The target was a helix-turn-helix protein from an unclassified Dolichocephalovirinae virus: MPRPIDQRVSDHVGAVVAETREKRGLSRAELARGMGISEVAMHHYEKGNRRITVDNLFTLASLLGKPVSHFYKGLEIEGPAALTPAPRAKVKTSA

The starting binder was a nanobody (VHH): QVQLQESGGGLVQPGGSLRLSCAASGTISGLAMAGWYRQAPGKERELVASIFPGGITVYAESVEGRFTISRDNVKNTLYLQMNSLKPEDTAMYYCRDGDSQSWGQGTQVTVSS

Computed backbone of the complex, before any changes:
């Protein structure tokens, strides 16, 4: 079963955060300190286990020196029905 | 490929001040993401202060209000101004560049009466 659209976004954005942090040579603890959160909370953001609020994403982008759009690169959204999880894309295409 | 050279350490009395410098050289300007770390004898290396690409700075709780990290992008140099020094600040201080993950060789700070 495909994941809900919000979980797919959280997984993707979290993974890009982790990748970008690693390329900047930052430990998770260092980025968490810049965010003003615990390392555990940062871990959950990176794993997609906790949704990143828009203000926290802005802060992450600022800390990592990237535009906000960076964290959405490569995220695919299924056609117009992706924001309407109801029946059309799931029922019609996965049969 | 970034080379880091710390300077400015020394012996100082409690309450004194020191300014550490870390000059970066190499093929590309470093220190866009950089920090100061310290290691006291018998202890693990710990973060003292970081400066992020957006210019945001963060500090260890033990040094907040006393130490100031800054960066001079023209000189490609990272600084740590250390005021109100205490004996517990005694350590080897290291500069680190995040993008290259390079460390300097360290400069000793000793705070003793």
């Amino acid at each position: 079963m495909p994941r809900p659209i919000d979980q797919r976004v959280s997984d993707h954005v979290g993974a890009v955060v982790a990748e970008t942090r690693e390329k900047r040579g930052l430990s998770r603890a260092e980025l968490a300190r810049g965010m003003g959160i615990s390392e555990v909370a940062m871990h959950h953001y990176e794993k997609g286990n906790r949704r990143i609020t828009v203000d926290n994403l802005f802060t992450l982008a600022s800390l990592l020196g990237k535009p906000v759009s960076h964290f959405y690169k490569g995220l695919e959204i299924e056609g117009p029905a992706a924001l309407t999880p109801a029946p059309r894309a799931k029922v019609k295409t996965s049969a | 490929q970034v080379q880091l050279q710390e300077s400015g350490g020394g012996l100082v009395q409690p309450g004194g001040s020191l300014r550490l410098s870390c000059a970066a050289s190499g093929t590309i300007s470093g220190l866009a993401m950089a920090g100061w770390y310290r290691q006291a004898p018998g202890k693990e290396r710990e973060l003292v202060a970081s400066i992020f690409p957006g210019g945001i700075t963060v500090y260890a709780e033990s040094v907040e209000g006393r130490f100031t990290i800054s960066r001079d992008n023209v000189k490609n140099t990272l600084y740590l101004q250390m005021n109100s020094l205490k004996p517990e600040d005694t350590a080897m201080y290291y500069c680190r560049d995040g993008d290259s993950q390079s460390w300097g060789q360290g400069t000793q700070v000793t705070v003793s009466s």

The site comprised two helical stretches of the target, E22 to G34 (broken by a loop at G25 and L26) and S62 to L64, plus the adjoining G65. The binder's CDR2 covered a leucine-rich patch, its CDR3 met target R24 and G25, and its framework residues Y37 and L47 reached target E30. Numbering is sequential along each chain, not by an antibody scheme. All structures and binding outcomes here were predicted by computer, and none was measured.

## Design 1: P53S+D99E

In the binder, P53 of CDR2 rested on target L64 and G65, while D99 of CDR3 formed a salt bridge with target R24. Editing both gave a poorer predicted binder, so the starting sequence remained the working design. No reliable pose emerged, and the effects of the two edits could not be separated.

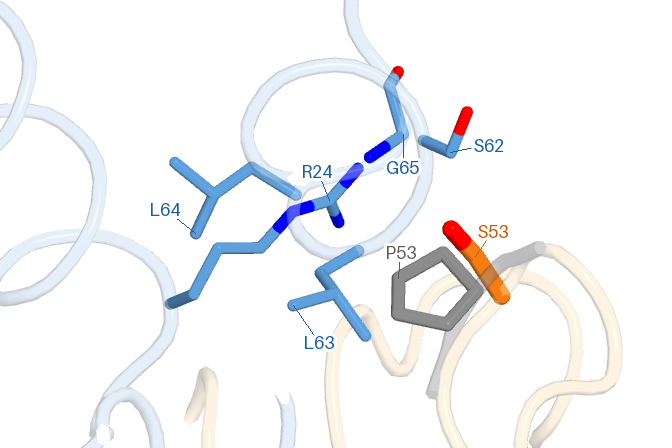
P53S overlaid on the earlier pose, with the old side chain gray, the new one orange, and target R24 and S62 to G65 blue. Throughout, dashed lines are the polar contacts of just the one model drawn; the description keeps to bonds found in a majority of the models.

## Design 2: F52Y

F52, in CDR2, sat among target L26, L31, G34 and L63. With tyrosine there, the nanobody was a poorer predicted binder and could not be placed with confidence. The added hydroxyl was probably costly to bury in so nonpolar a patch.

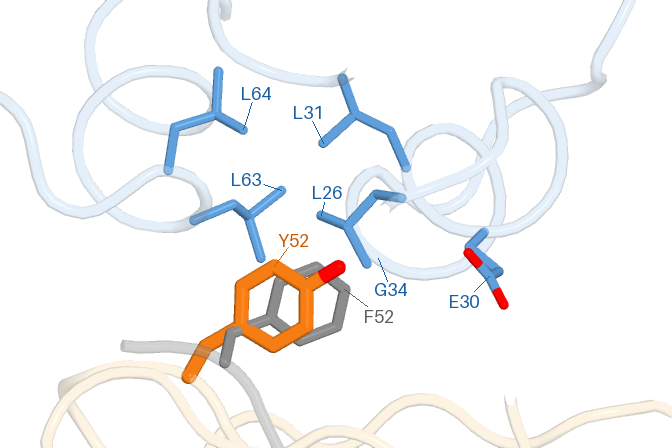
F52Y among target L26, E30, L31, G34, L63 and L64.

## Design 3: P53A

This edit replaced only the proline lying against target L64 and G65. The result was a better predicted binder and became the working design. A53 made a backbone-to-backbone hydrogen bond with target L63, plausibly because alanine has the amide hydrogen that proline lacks. Serine has one too, so design 1 may have suffered from its hydroxyl or from D99E.

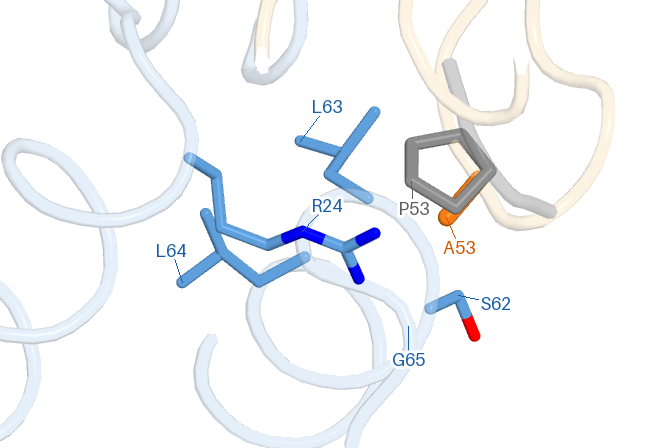
P53A with target R24 and S62 to G65.

## Design 4: A32E

A32, in CDR1, only grazed target R24. Glutamate made a better predicted binder and was carried forward. E32 formed a salt bridge with R24, and giving that arginine an acidic partner besides binder D99 likely explained the gain.

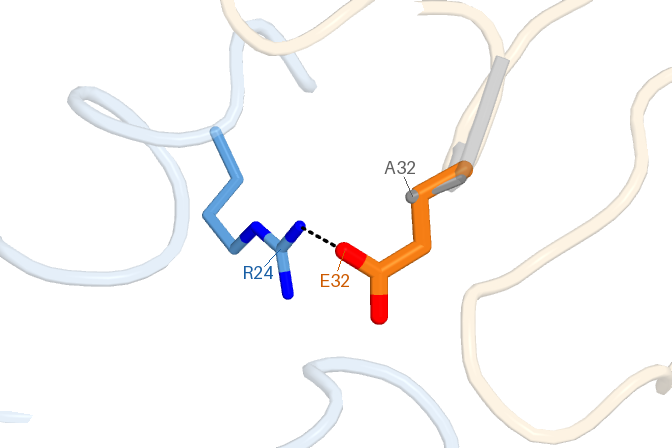
A32E beside target R24.

## Design 5: G98F+D99N

The backbone of binder G98 was hydrogen-bonded to that of target G25, and D99 paired with target R24. This design was a far poorer predicted binder and was dropped. It had no dependable pose, but phenylalanine may have crowded the close backbone approach, while asparagine gave up the charge facing R24.

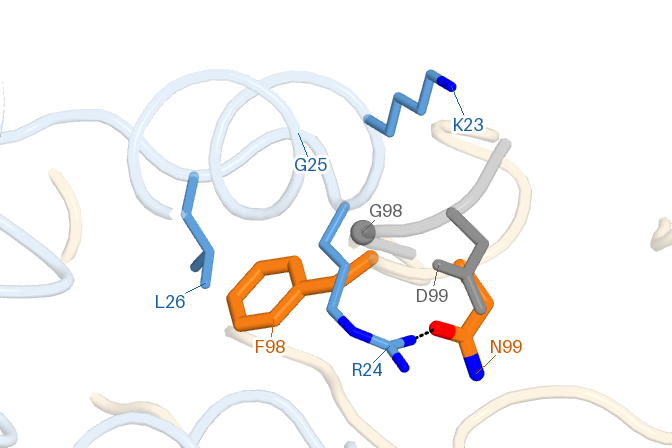
G98F+D99N with target K23, R24, G25 and L26.

## Design 6: R96E+D99N

R96, in CDR3, donated a hydrogen bond to the backbone of target G25, near the bridge from D99 to target R24. Replacing both left a much poorer predicted binder, with no convincing placement. Glutamate cannot donate that bond and asparagine cannot form a salt bridge, so either loss could have mattered.

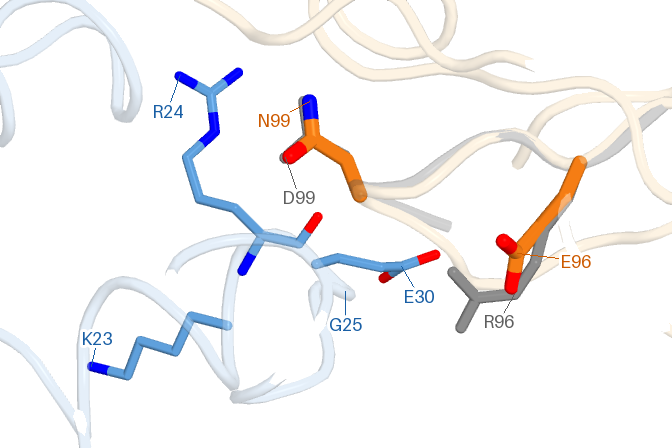
R96E+D99N overlaid on the earlier pose, with target K23, R24, G25 and E30.

## Design 7: G54N+V58P

In CDR2, G54 shared a backbone hydrogen bond with target S62, and V58 leaned on target R33. The pair yielded a better predicted binder, and both edits entered the working design. N54 hydrogen-bonded to S62 and packed against target S62 and L63, P58 still met R33, and binder L47 regained contact with target E30. The asparagine's added contacts offered a plausible reason, though neither edit was tested alone.

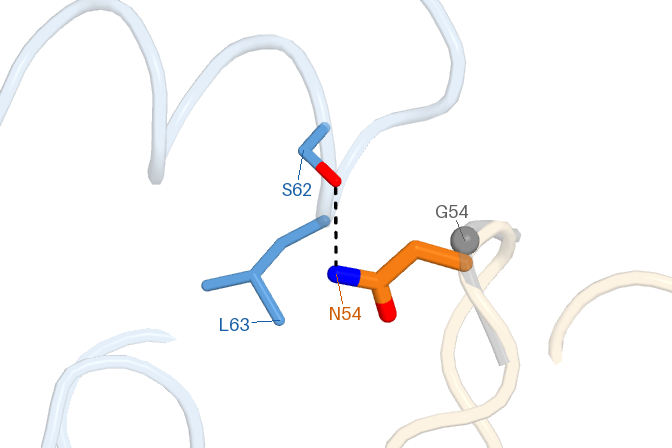
G54N beside target S62 and L63.

## Design 8: M33I+N54R

M33, in CDR1, lay against target R24, L26 and L64, and N54 engaged target S62 and L63. Predicted binding was about the same, so the working design stood. I33 kept methionine's partners, whereas R54 only packed against S62, and binder Q101 lost a hydrogen bond to the backbone of target E22. The edits may each have been neutral, or may have offset one another.

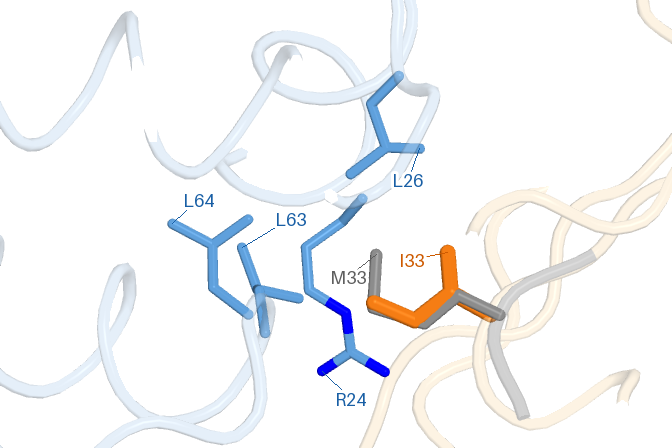
M33I with target R24, L26, L63 and L64.

## Design 9: F52W+Y59I

F52 occupied the target's leucine patch, while Y59, also in CDR2, just brushed target R33. A far poorer predicted binder resulted, without a trustworthy pose. Together with F52Y, this suggested little room for anything larger than phenylalanine, although Y59I may have contributed.

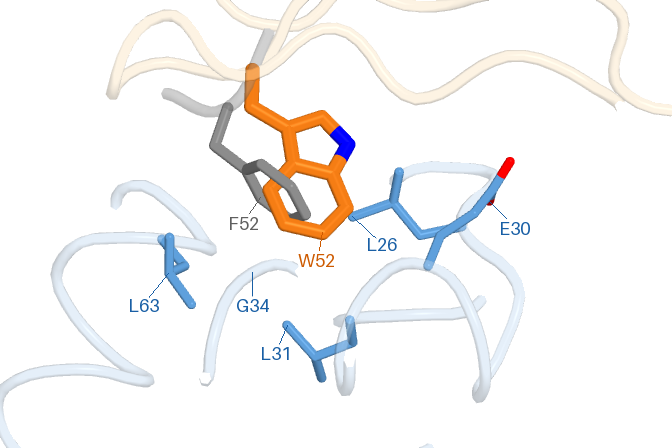
F52W among target L26, E30, L31, G34 and L63.

## Design 10: Q101N

Q101, in CDR3, hydrogen-bonded to the backbone of target E22 and lay against target G25. Shortening it by one methylene was enough to make a far poorer predicted binder. The pose was uncertain, but the amide perhaps no longer reached E22.

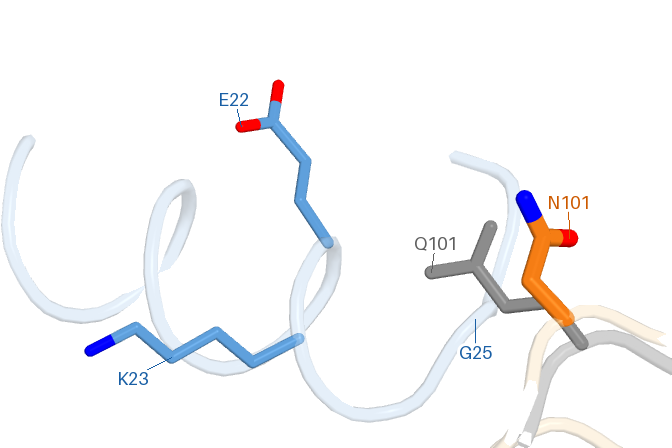
Q101N with target E22, K23 and G25.

## Design 11: M33D+A53E

Binder M33 covered target R24, L26 and L64, and A53 bonded to the backbone of target L63. With acids at both positions, the design was a much poorer predicted binder and found no clear binding mode. Burying carboxylates beside leucines was the likely cost, even with R24 nearby.

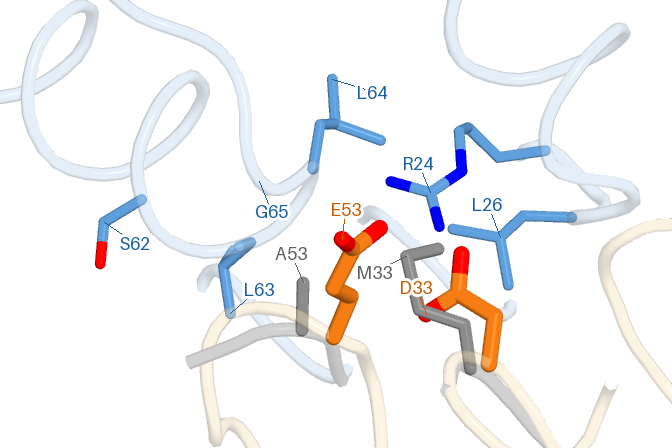
M33D+A53E overlaid on the earlier pose, with target R24, L26 and S62 to G65.

## Design 12: D99Y+Q101H

These edits replaced the binder's D99, paired with target R24, and Q101, which touched target E22 and G25. The outcome was a far poorer predicted binder whose position was unresolved. Tyrosine removed the charge, and histidine may not have matched glutamine's reach.

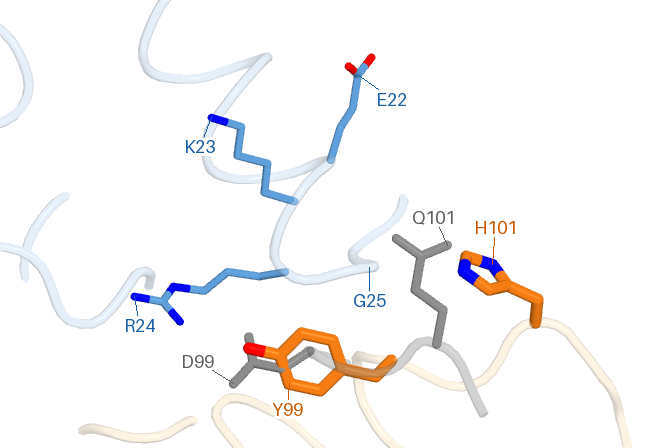
D99Y+Q101H with target E22 to G25.

## Design 13: R96E+D99N

The edits of design 6 recurred in the newer working design, where R96 still held the backbone of target G25 and D99 still bridged to target R24. Again they produced a far poorer predicted binder with no reliable pose. The intervening CDR2 edits apparently could not compensate.

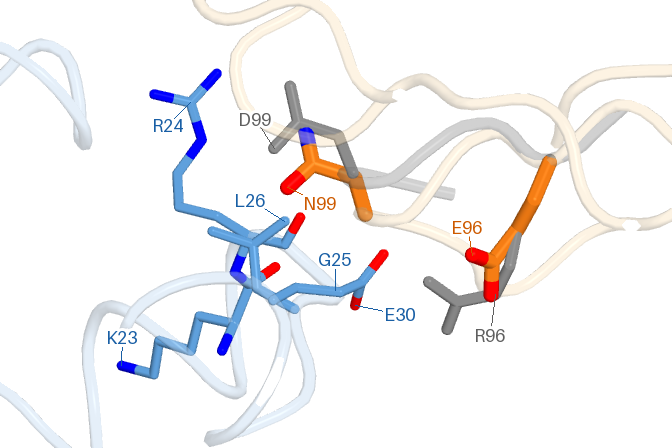
R96E+D99N overlaid on the earlier pose, with target K23 to L26 and E30.

## Design 14: Q101Y

Tyrosine took the place of the glutamine that contacted target E22 and G25. This made a much poorer predicted binder. No new contacts could be trusted, but a bulky, rigid ring may have fitted badly against the target's backbone.

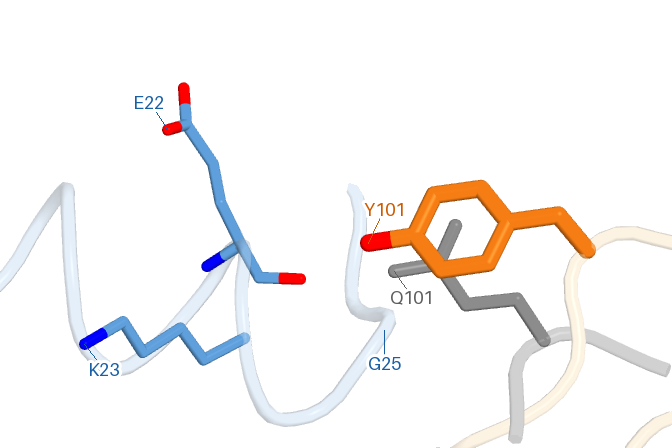
Q101Y overlaid on the earlier pose, with target E22, K23 and G25.

## Design 15: R96E

Here the arginine bonded to target G25 was edited by itself. The design was a far poorer predicted binder even with D99 intact, and lacked a credible pose. Besides losing the hydrogen bond, glutamate may have been repelled by target E30.

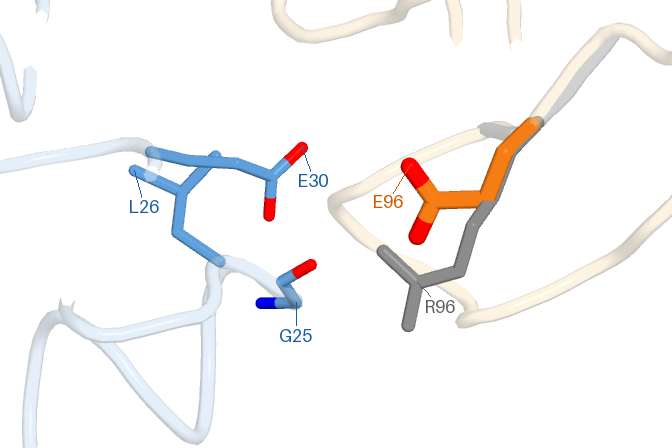
R96E overlaid on the earlier pose, with target G25, L26 and E30.

## Design 16: R96G+G98P

Binder R96 and G98 both hydrogen-bonded to the backbone of target G25. Their replacement gave a far poorer predicted binder that could not be reliably positioned. Glycine has no side chain and proline no amide hydrogen, so the hold on G25 was probably lost.

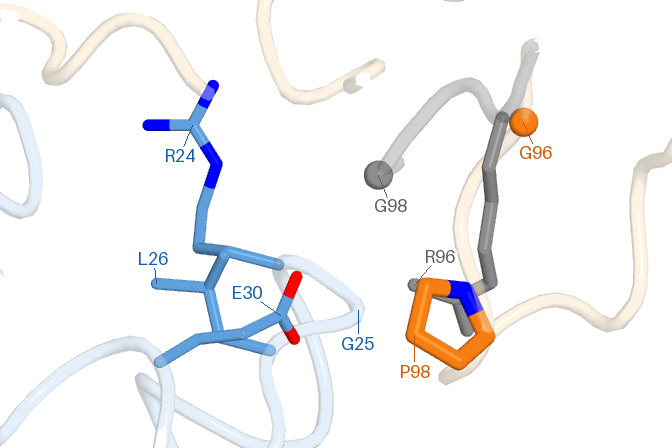
R96G+G98P overlaid on the earlier pose, with target R24, G25, L26 and E30.

## Design 17: N54M+Q101R

N54 contacted target S62 and L63, and Q101 contacted target E22 and G25. The combination was a much poorer predicted binder and was set aside. M54 retained only packing against S62, yet R101 kept glutamine's contacts, binder L47 gained a backbone hydrogen bond to target R33, and P58 reached target G34. The contacts did not explain so large a drop.

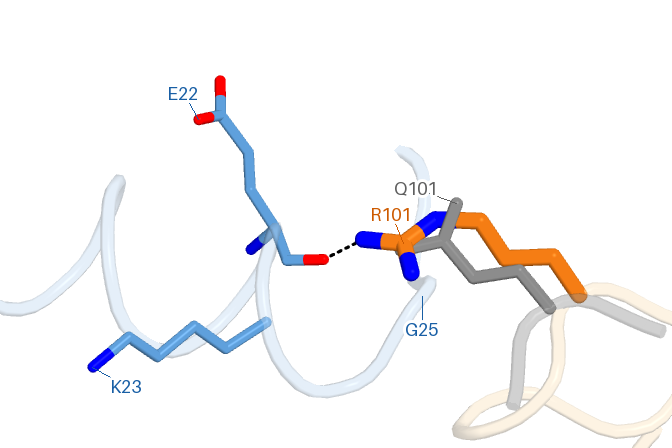
Q101R with target E22, K23 and G25.

## Design 18: M33I+P58V

M33 rested on target R24, L26 and L64, and P58, here returned to the original valine, rested on target R33. This was a far better predicted binder and became the working design. Both positions kept their partners. Binder S50 gained a hydrogen bond to target E30 and F52 packed against that glutamate, while N54 lost its side-chain bond to target S62 but had a backbone one. Isoleucine may have fitted more snugly, or valine may have relaxed the CDR2 strand; neither edit was isolated.

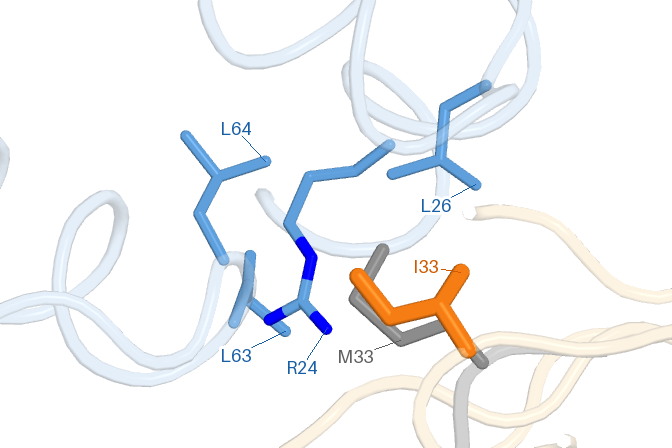
M33I with target R24, L26, L63 and L64.

## The final design

Design 18 was the best overall and a far better predicted binder than the start, carrying A32E+M33I+P53A+G54N: QVQLQESGGGLVQPGGSLRLSCAASGTISGLEIAGWYRQAPGKERELVASIFANGITVYAESVEGRFTISRDNVKNTLYLQMNSLKPEDTAMYYCRDGDSQSWGQGTQVTVSS

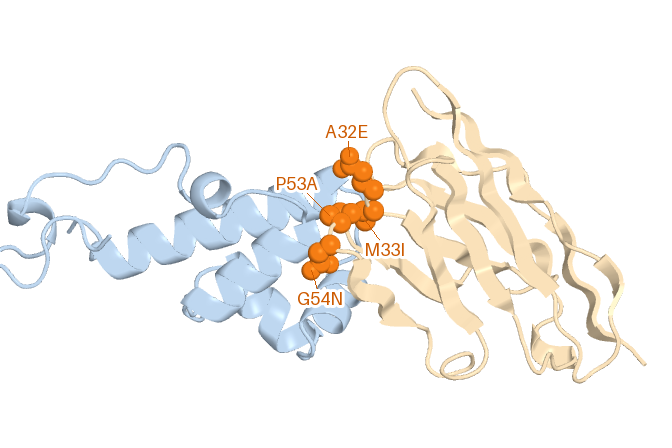
The final complex, with the target pale blue, the binder pale orange and side chains that differ from the start as orange spheres.

Against the target's leucines, the predictions favored nonpolar side chains on the binder: phenylalanine at 52, isoleucine or methionine at 33, and the unedited I56. Beside them, they favored alanine at 53, whose backbone could bond to target L63, and the best design had asparagine at 54 against target S62 and valine at 58 against target R33. Binder Y37, L47 and S50 met target E30 but were never varied.

Around target E22 to G25, the predictions favored precise polar contacts: acids at binder 32 and 99 for target R24, with arginine at 96, glycine at 98 and glutamine at 101 for the target's backbone. They disfavored larger rings at 52, charge reversal at 96, shorter or aromatic residues at 101, and acids placed together at 33 and 53. G98 and D99 were never edited alone, but every design that altered CDR3 was a poorer predicted binder.